The target is a Bet v I/Major latex protein domain-containing protein from Asteraceae.

Target sequence: MTIVSTEVEIFNSFPADKLFKIIANFHKLAPKAAPEIYKSITIIEGDGGVGTILSHVYGDGVPYATSKQKLDAIDVNNLCVDFTVFEGDMLSDYLDSIAHRVKISPTADGGAVYKHTTMFNCKGETKPTEDVLNQTNEGYKKVFKAIEAYILDNPDAY

Starting nanobody, numbered sequentially along the chain: EVQLVESGGGLVQPGGSLRLSCAASGRTISGYSLAWYRQAPGKGRELVAGITSRGSTDYADSVKGRFTISRDNAKNTLYLQMNSLRPEDTAVYYCAARPPWTPFVDGFEEKLMQYWGQGTLVTVSS

Predicted complex (target, then binder):
């Protein structure tokens, strides 16, 4: 068992508490902002708190159909959310799971930094390459930017 | 599990054509990156052509303009149309498939190919 980790940081002018509310509403915002990636995200167990299981149905821009993810932790005081992909085509014979951590930190200019850490829990000797890590980070950056643009165009969406 | 079975290999004269097929079973491969590899006697296995889930293609320089990779997701099948065949194209041709790692990942790295067919022999000879 080996964990391979990668992370991406995105600087943003939104205050940290607003950005955290956006992330807390990701399941509602992402299908609207980036429908080519997220066709729907549905709570199938739980109420949105820790232990909630979400079913992701992906759009035409994604190479696989679905996944299930569990919300492992929410830390409102530290603006941190942990969640894990525990089911989906991407897990195959290579991965036990993919864990994610989102951490939001305020900046001195009144904005915030969005940090997204992706942790691959590998079953065997095959590990993600640097190219896999880079494409993953660029993908999450694109999704974040799409949500940001959607919010700017729809300021009452959350 | 995905199982891959190649067909369409055979003996052909230089300048001839063959169409290779790779039938997948067990799961739909519509979301997978797919590739043809080949291995000539005494050589390592090399990428011939790849096609992403979104339809982007990549070709080895030695086959550009002569070979065309395609996929039919409804039939769960990968194809390689080989035209203007040369003796140096003689090899066992393998179908390979890689599941994505995340929603965003595509590509044809050999070590990430999870499923391989048994191979089909193509011989180009007078």
């Amino acid at each position: 068992m080996t964990i391979v980790s990668t992370e991406v940081e995105i600087f943003n002018s939104f205050p940290a508490d607003k950005l955290f509310k956006i992330i807390a509403n990701f399941h509602k915002l992402a299908p609207k902002a980036a429908p080519e990636i997220y066709k729907s995200i549905t709570i199938i167990e739980g109420d949105g708190g820790v232990g909630t299981i979400l079913s992701h149905v992906y759009g035409d821009g994604v190479p696989y159909a679905t996944s299930k993810q569990k919300l492992d932790a929410i830390d409102v005081n530290n603006l941190c959310v942990d969640f894990t992909v525990f089911e989906g085509d991407m897990l195959s014979d290579y991965l036990d799971s993919i864990a994610h951590r989102v951490k939001i930190s305020p900046t001195a200019d009144g904005g915030a930094v969005y940090k997204h850490t992706t942790m691959f829990n590998c079953k065997g000797e095959t590990k993600p390459t640097e190219d896999v890590l880079n494409q993953t980070n660029e993908g999450y950056k694109k999704v974040f930017k799409a949500i940001e643009a959607y919010i700017l165009d729809n300021p009452d969406a959350y | 599990e995905v199982q891959l079975v190649e067909s369409g290999g055979g003996l052909v004269q230089p300048g001839g054509s063959l169409r290779l097929s790779c039938a997948a079973s067990g799961r739909t491969i519509s979301g997978y990156s797919l590739a043809w590899y080949r291995q000539a006697p005494g050589k390592g296995r090399e990428l011939v052509a790849g096609i992403t889930s979104r339809g982007s293609t990549d070709y080895a320089d030695s086959v550009k303009g002569r070979f065309t990779i395609s996929r039919d997701n409804a039939k769960n099948t990968l194809y390689l149309q080989m035209n203007s065949l040369r003796p140096e194209d003689t090899a066992v041709y393998y179908c390979a498939a890689r599941p994505p790692w995340t929603p965003f990942v595509d590509g044809f790295e050999e070590k990430l190919m999870q499923y391989w067919g048994q191979g089909t022999l193509v011989t180009v000879s007078s």

Every gain, loss or lack of change described here is computed rather than measured, as are the structures.

## Candidate 1: position 56

Changing the binder's serine 56 to asparagine, in CDR2, is predicted to be beneficial. Serine has no consistent contact with the target, whereas asparagine hydrogen-bonds to the backbone of target Asp60. The slightly longer side chain probably brings a polar group within reach of that loop. This candidate becomes the parent, the best design so far, on which further substitutions are made.

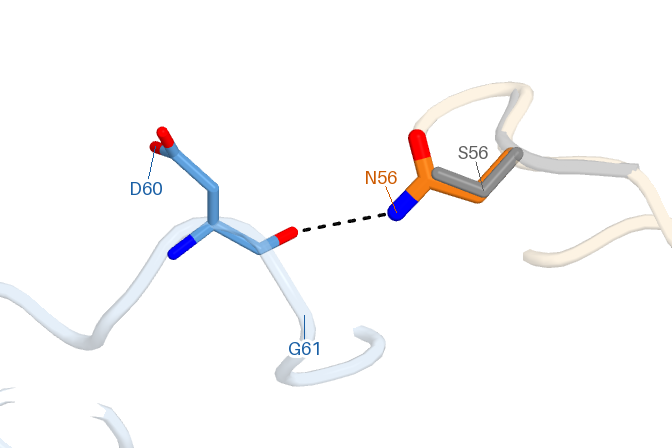
Serine 56 to asparagine beside target Asp60 and Gly61, with the old side chain in gray, the new one in orange and target residues in blue. Only one of the repeated predictions is pictured each time, with dashes for its possible hydrogen bonds; the description keeps to bonds found in a majority of the models.

## Candidate 2: position 32

In CDR1, tyrosine 32 to leucine is predicted to be beneficial. Both side chains rest against target Tyr94, so the local contacts do not explain the gain, though the smaller leucine may fit more easily. Among shifts elsewhere, binder Tyr115 also settles against that tyrosine. Leu32 is carried forward.

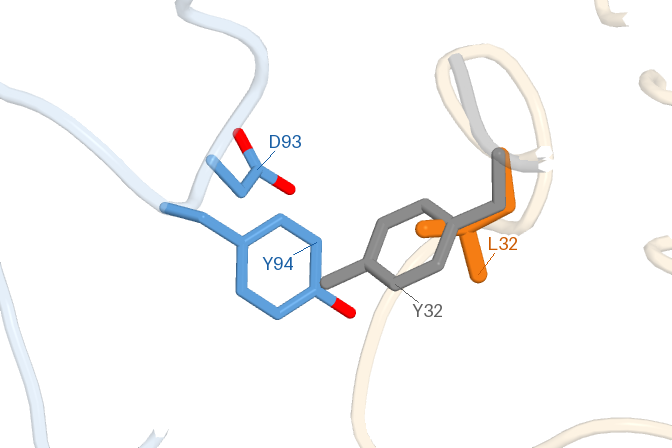
Tyrosine 32 to leucine, with target Asp93 and Tyr94.

## Candidate 3: position 103

The prediction for proline 103 to phenylalanine, in CDR3, is strongly deleterious. Proline lies against target Tyr58 and Tyr64. Phenylalanine keeps both and also reaches target Ile37, Tyr38 and Tyr140, but neighboring binder Thr102 loses its hydrogen bond to target Thr136 and its contact with target Phe120. Proline's rigid ring may hold the loop in a shape worth more than the extra packing. The parent stays.

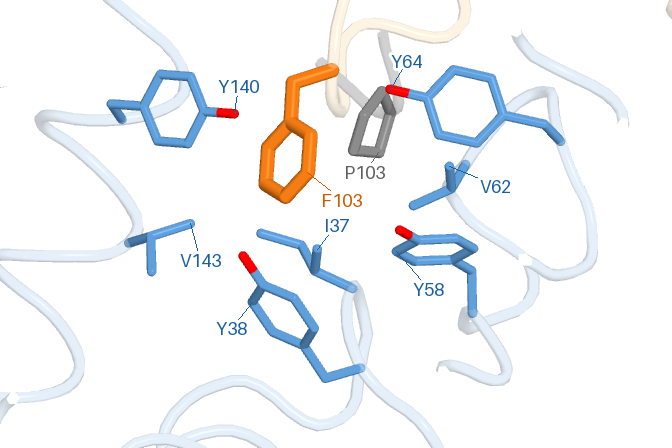
Proline 103 to phenylalanine among target Ile37, Tyr38, Tyr58, Tyr64 and Tyr140.

## Candidate 4: positions 99 and 104

Together, proline 99 to tyrosine and phenylalanine 104 to glutamate, both in CDR3, are predicted to be strongly deleterious. Tyr99 retains the contact with target Tyr94 and adds target Thr126. Phe104 covers Thr136, Gly139, Tyr140 and Val143 on the target's helix; glutamate gives up Thr136 and Val143 while hydrogen-bonding to target Tyr38. Placing a charge on this largely nonpolar patch is a plausible cost, but it cannot be separated from the loss of the proline. Neither substitution is kept.

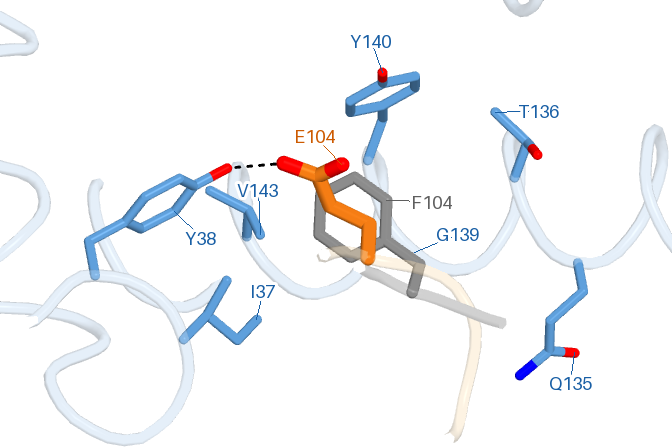
Phenylalanine 104 to glutamate, with target Tyr38, Thr136, Gly139, Tyr140 and Val143.

## Candidate 5: position 103

Proline 103 to leucine is predicted to be strongly deleterious. Leucine stays on target Tyr64 but trades target Tyr58 for Phe120, and binder Thr102 again loses its bond to target Thr136. An aromatic and an aliphatic replacement cause the same disturbance, which suggests that hydrophobicity cannot stand in for proline's compact, constrained shape. Pro103 remains.

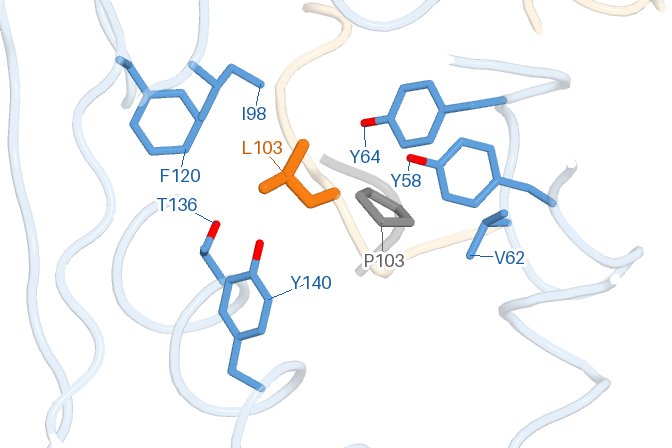
Proline 103 to leucine near target Tyr58, Tyr64, Phe120 and Thr136.

## Candidate 6: positions 98 and 106

Pairing arginine 98 to isoleucine with aspartate 106 to leucine, in CDR3, is predicted to be beneficial. Position 98 only grazes the target with either residue. Asp106 is similarly marginal, but Leu106 nestles against target Ile37 and Val62, nonpolar partners that suit it. Binder Phe104 also gains contact with target Ile37 and a backbone hydrogen bond to target Gln135. The leucine offers the more visible explanation, although neither substitution is tested alone. Both enter the parent.

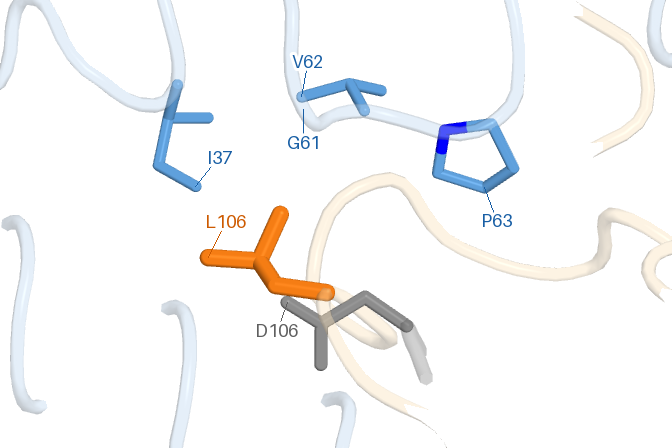
Aspartate 106 to leucine, with target Ile37, Val62 and Pro63.

## Candidate 7: position 100

Proline 100 to asparagine, in CDR3, comes out neutral in the prediction. Proline touches target Tyr64, Met90 and Tyr94, and asparagine holds on to Tyr64 and Met90. This position appears less dependent on proline than position 103. With no clear gain, the parent keeps Pro100.

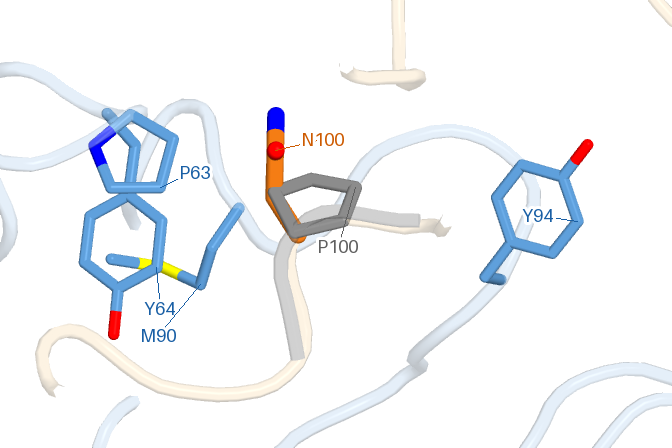
Proline 100 to asparagine beside target Tyr64, Met90 and Tyr94.

## Candidate 8: positions 54 and 102

Arginine 54 to valine in CDR2, combined with threonine 102 to valine in CDR3, is predicted to be strongly deleterious. Arg54 lies along a target loop and hydrogen-bonds to its backbone at Gly59, Val62 and Tyr64; valine keeps only packing against that loop's Pro63 and Tyr64. Val102 touches target Val132 and Gln135 but lacks the hydroxyl that bonds to target Thr136. Both substitutions remove hydrogen bonds, so either or both could be responsible. The parent is unchanged.

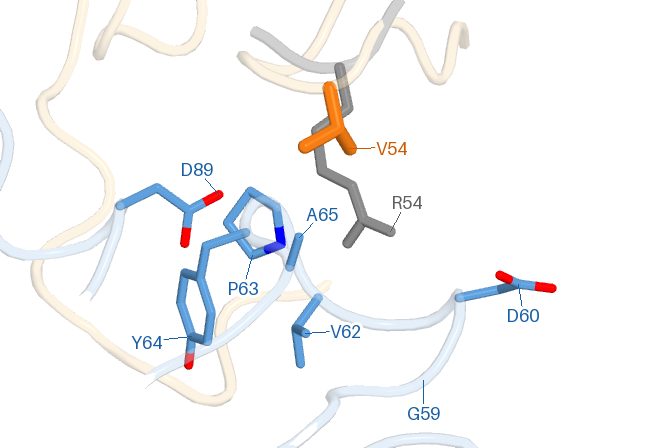
Arginine 54 to valine, with target Gly59, Val62, Pro63 and Tyr64.

## Candidate 9: positions 102 and 115

For threonine 102 to tryptophan with tyrosine 115 to histidine, both in CDR3, the predicted effect is strongly deleterious. Tryptophan leans on target Thr136 without the threonine's hydrogen bond. Histidine bonds to target Tyr94, where tyrosine bonds to target Thr126. Binder Leu106 also comes away from target Ile37 and Val62, perhaps because the bulky indole displaces the loop, though the histidine's share is unknown. Both are dropped.

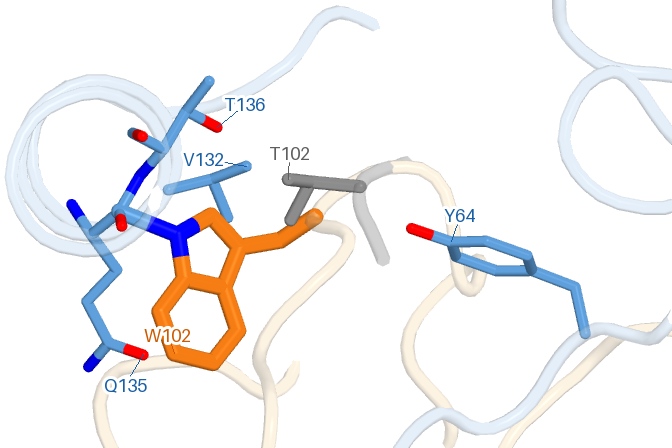
Threonine 102 to tryptophan near target Val132, Gln135 and Thr136.

## Candidate 10: position 32

Returning leucine 32 to tyrosine is predicted to be deleterious. Either residue contacts target Tyr94, but with tyrosine, binder Arg27 loses its packing on that ring and binder Pro100 leaves target Met90. This agrees with candidate 2 and suggests that the larger side chain crowds its surroundings. Leu32 stays.

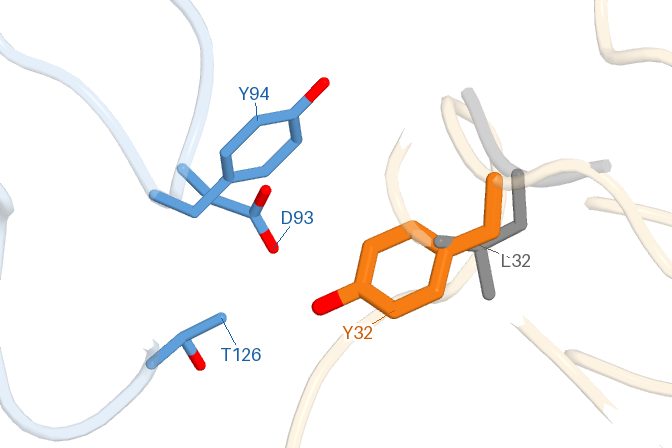
Leucine 32 to tyrosine, with target Asp93, Tyr94 and Thr126.

## Candidate 11: position 32

Leucine 32 to arginine has a strongly deleterious predicted effect. Leucine sits against target Tyr94, but the arginine variant cannot be placed reliably on the target, so there are no new contacts to interpret. A long, charged side chain may be ill suited to a spot that favors leucine. The parent is retained.

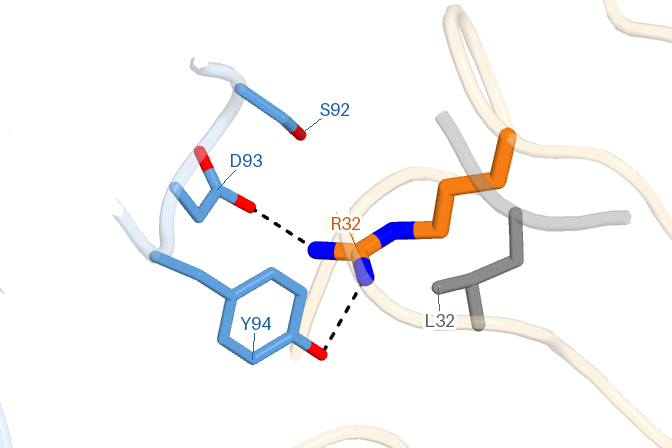
Leucine 32 to arginine, with target Ser92, Asp93 and Tyr94.

## Candidate 12: positions 27 and 54

Arginine 27 to phenylalanine in CDR1 and arginine 54 to tryptophan in CDR2 are jointly predicted to be strongly deleterious. Phe27 still touches target Tyr94 but loses the bond to the backbone of target Asp93. Trp54 covers target Pro63, Tyr64 and Ala65 without any of arginine's bonds to that loop. As in candidate 8, packing seems a poor exchange for hydrogen bonds, although position 54 is never changed alone. Both arginines stay.

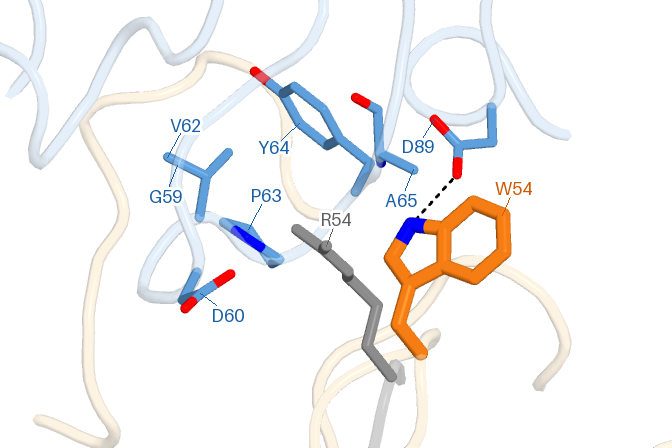
Arginine 54 to tryptophan beside target Gly59, Val62, Pro63, Tyr64 and Ala65.

## Candidate 13: position 56

Lengthening asparagine 56 to glutamine is predicted to be deleterious. Glutamine preserves the bond to the backbone of target Asp60 and also reaches that of target Val62, while binder Pro100 shifts from target Met90 to Pro63. These contacts do not account for the decline; ordering a more flexible side chain is one possible cost. Asn56 is kept.

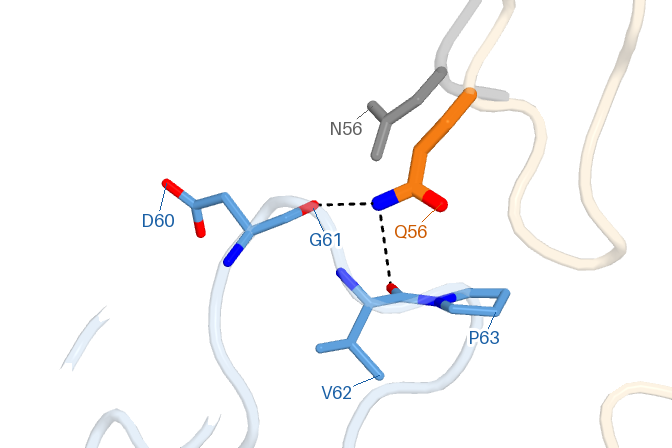
Asparagine 56 to glutamine, with target Asp60, Gly61 and Val62.

## Candidate 14: positions 28 and 53

Threonine 28 to isoleucine in CDR1, alongside serine 53 to arginine in CDR2, is predicted to be neutral. Position 28 hardly meets the target in either form. Ser53 bonds to the backbone of target Pro63, whereas arginine rests on that proline and forms a salt bridge with target Asp89, also bonding to its backbone. The new interactions may merely offset the lost bond and the cost of desolvating charges. Neither substitution is adopted.

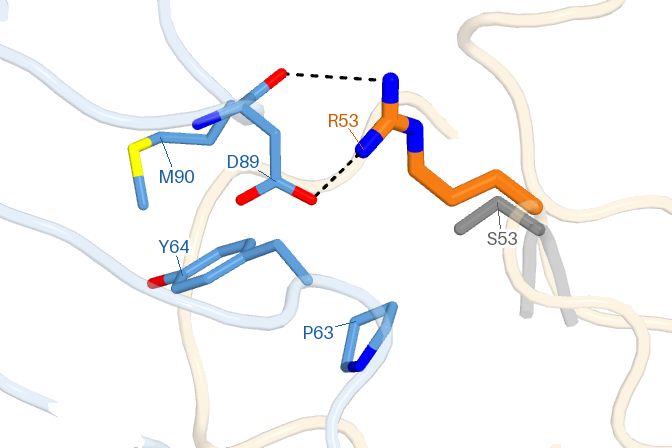
Serine 53 to arginine near target Pro63 and Asp89.

## Candidate 15: position 112

In CDR3, leucine 112 to phenylalanine is predicted to be beneficial. Both residues lie against Asp131, Val132 and Gln135 on the target's helix, and binder Val105 now touches that glutamine too. Since the partners of position 112 are the same, the broader ring may simply cover them more fully. Phe112 is carried forward.

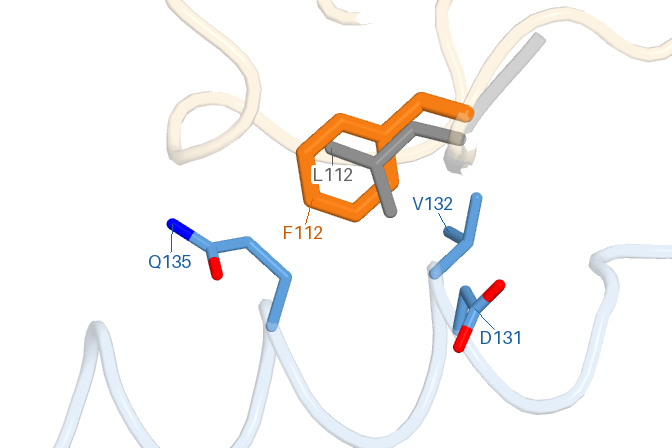
Leucine 112 to phenylalanine, with target Asp131, Val132 and Gln135.

## What the predictions favor

Candidate 15 is the best design overall and is predicted to be far better than the start. It carries tyrosine 32 to leucine, serine 56 to asparagine, arginine 98 to isoleucine, aspartate 106 to leucine and leucine 112 to phenylalanine.

Final sequence: EVQLVESGGGLVQPGGSLRLSCAASGRTISGLSLAWYRQAPGKGRELVAGITSRGNTDYADSVKGRFTISRDNAKNTLYLQMNSLRPEDTAVYYCAAIPPWTPFVLGFEEKFMQYWGQGTLVTVSS

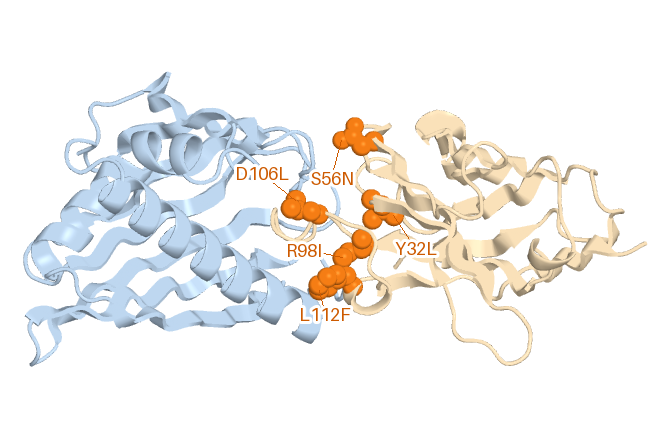
The final complex, with the target in pale blue, the binder in pale orange and side chains that differ from the start as orange spheres.

The predictions favor a largely nonpolar CDR3 that keeps its shape. Binder Trp101, never varied, sits among target Tyr94, Leu95, Pro128 and Val132. Binder Pro103 meets target Tyr58 and Tyr64, Phe104 and Phe112 cover the target's helix, and Leu106, introduced with Ile98, reaches target Ile37 and Val62. Binder position 102 appears to need a small hydroxyl-bearing side chain: every candidate that loses its bond to target Thr136 fares much worse, although none isolates that bond.

Outside CDR3, the predictions favor hydrogen-bond donors facing the target's backbone, with binder Arg54 and Asn56 along the loop from Gly59 to Tyr64 and binder Arg27 at target Asp93. Against target Tyr94, binder position 32 does better with leucine than with tyrosine or arginine.

They argue against bulky replacements for binder Pro103 and glutamine at 56. Less directly, from paired substitutions, they also disfavor a charge at 104 and hydrophobic replacements for Arg27, Arg54 or Thr102. Extra contacts alone are a poor guide on this target, where the predicted gains come from refining the fit while the bonds of binder Arg54 and Thr102 stay in place.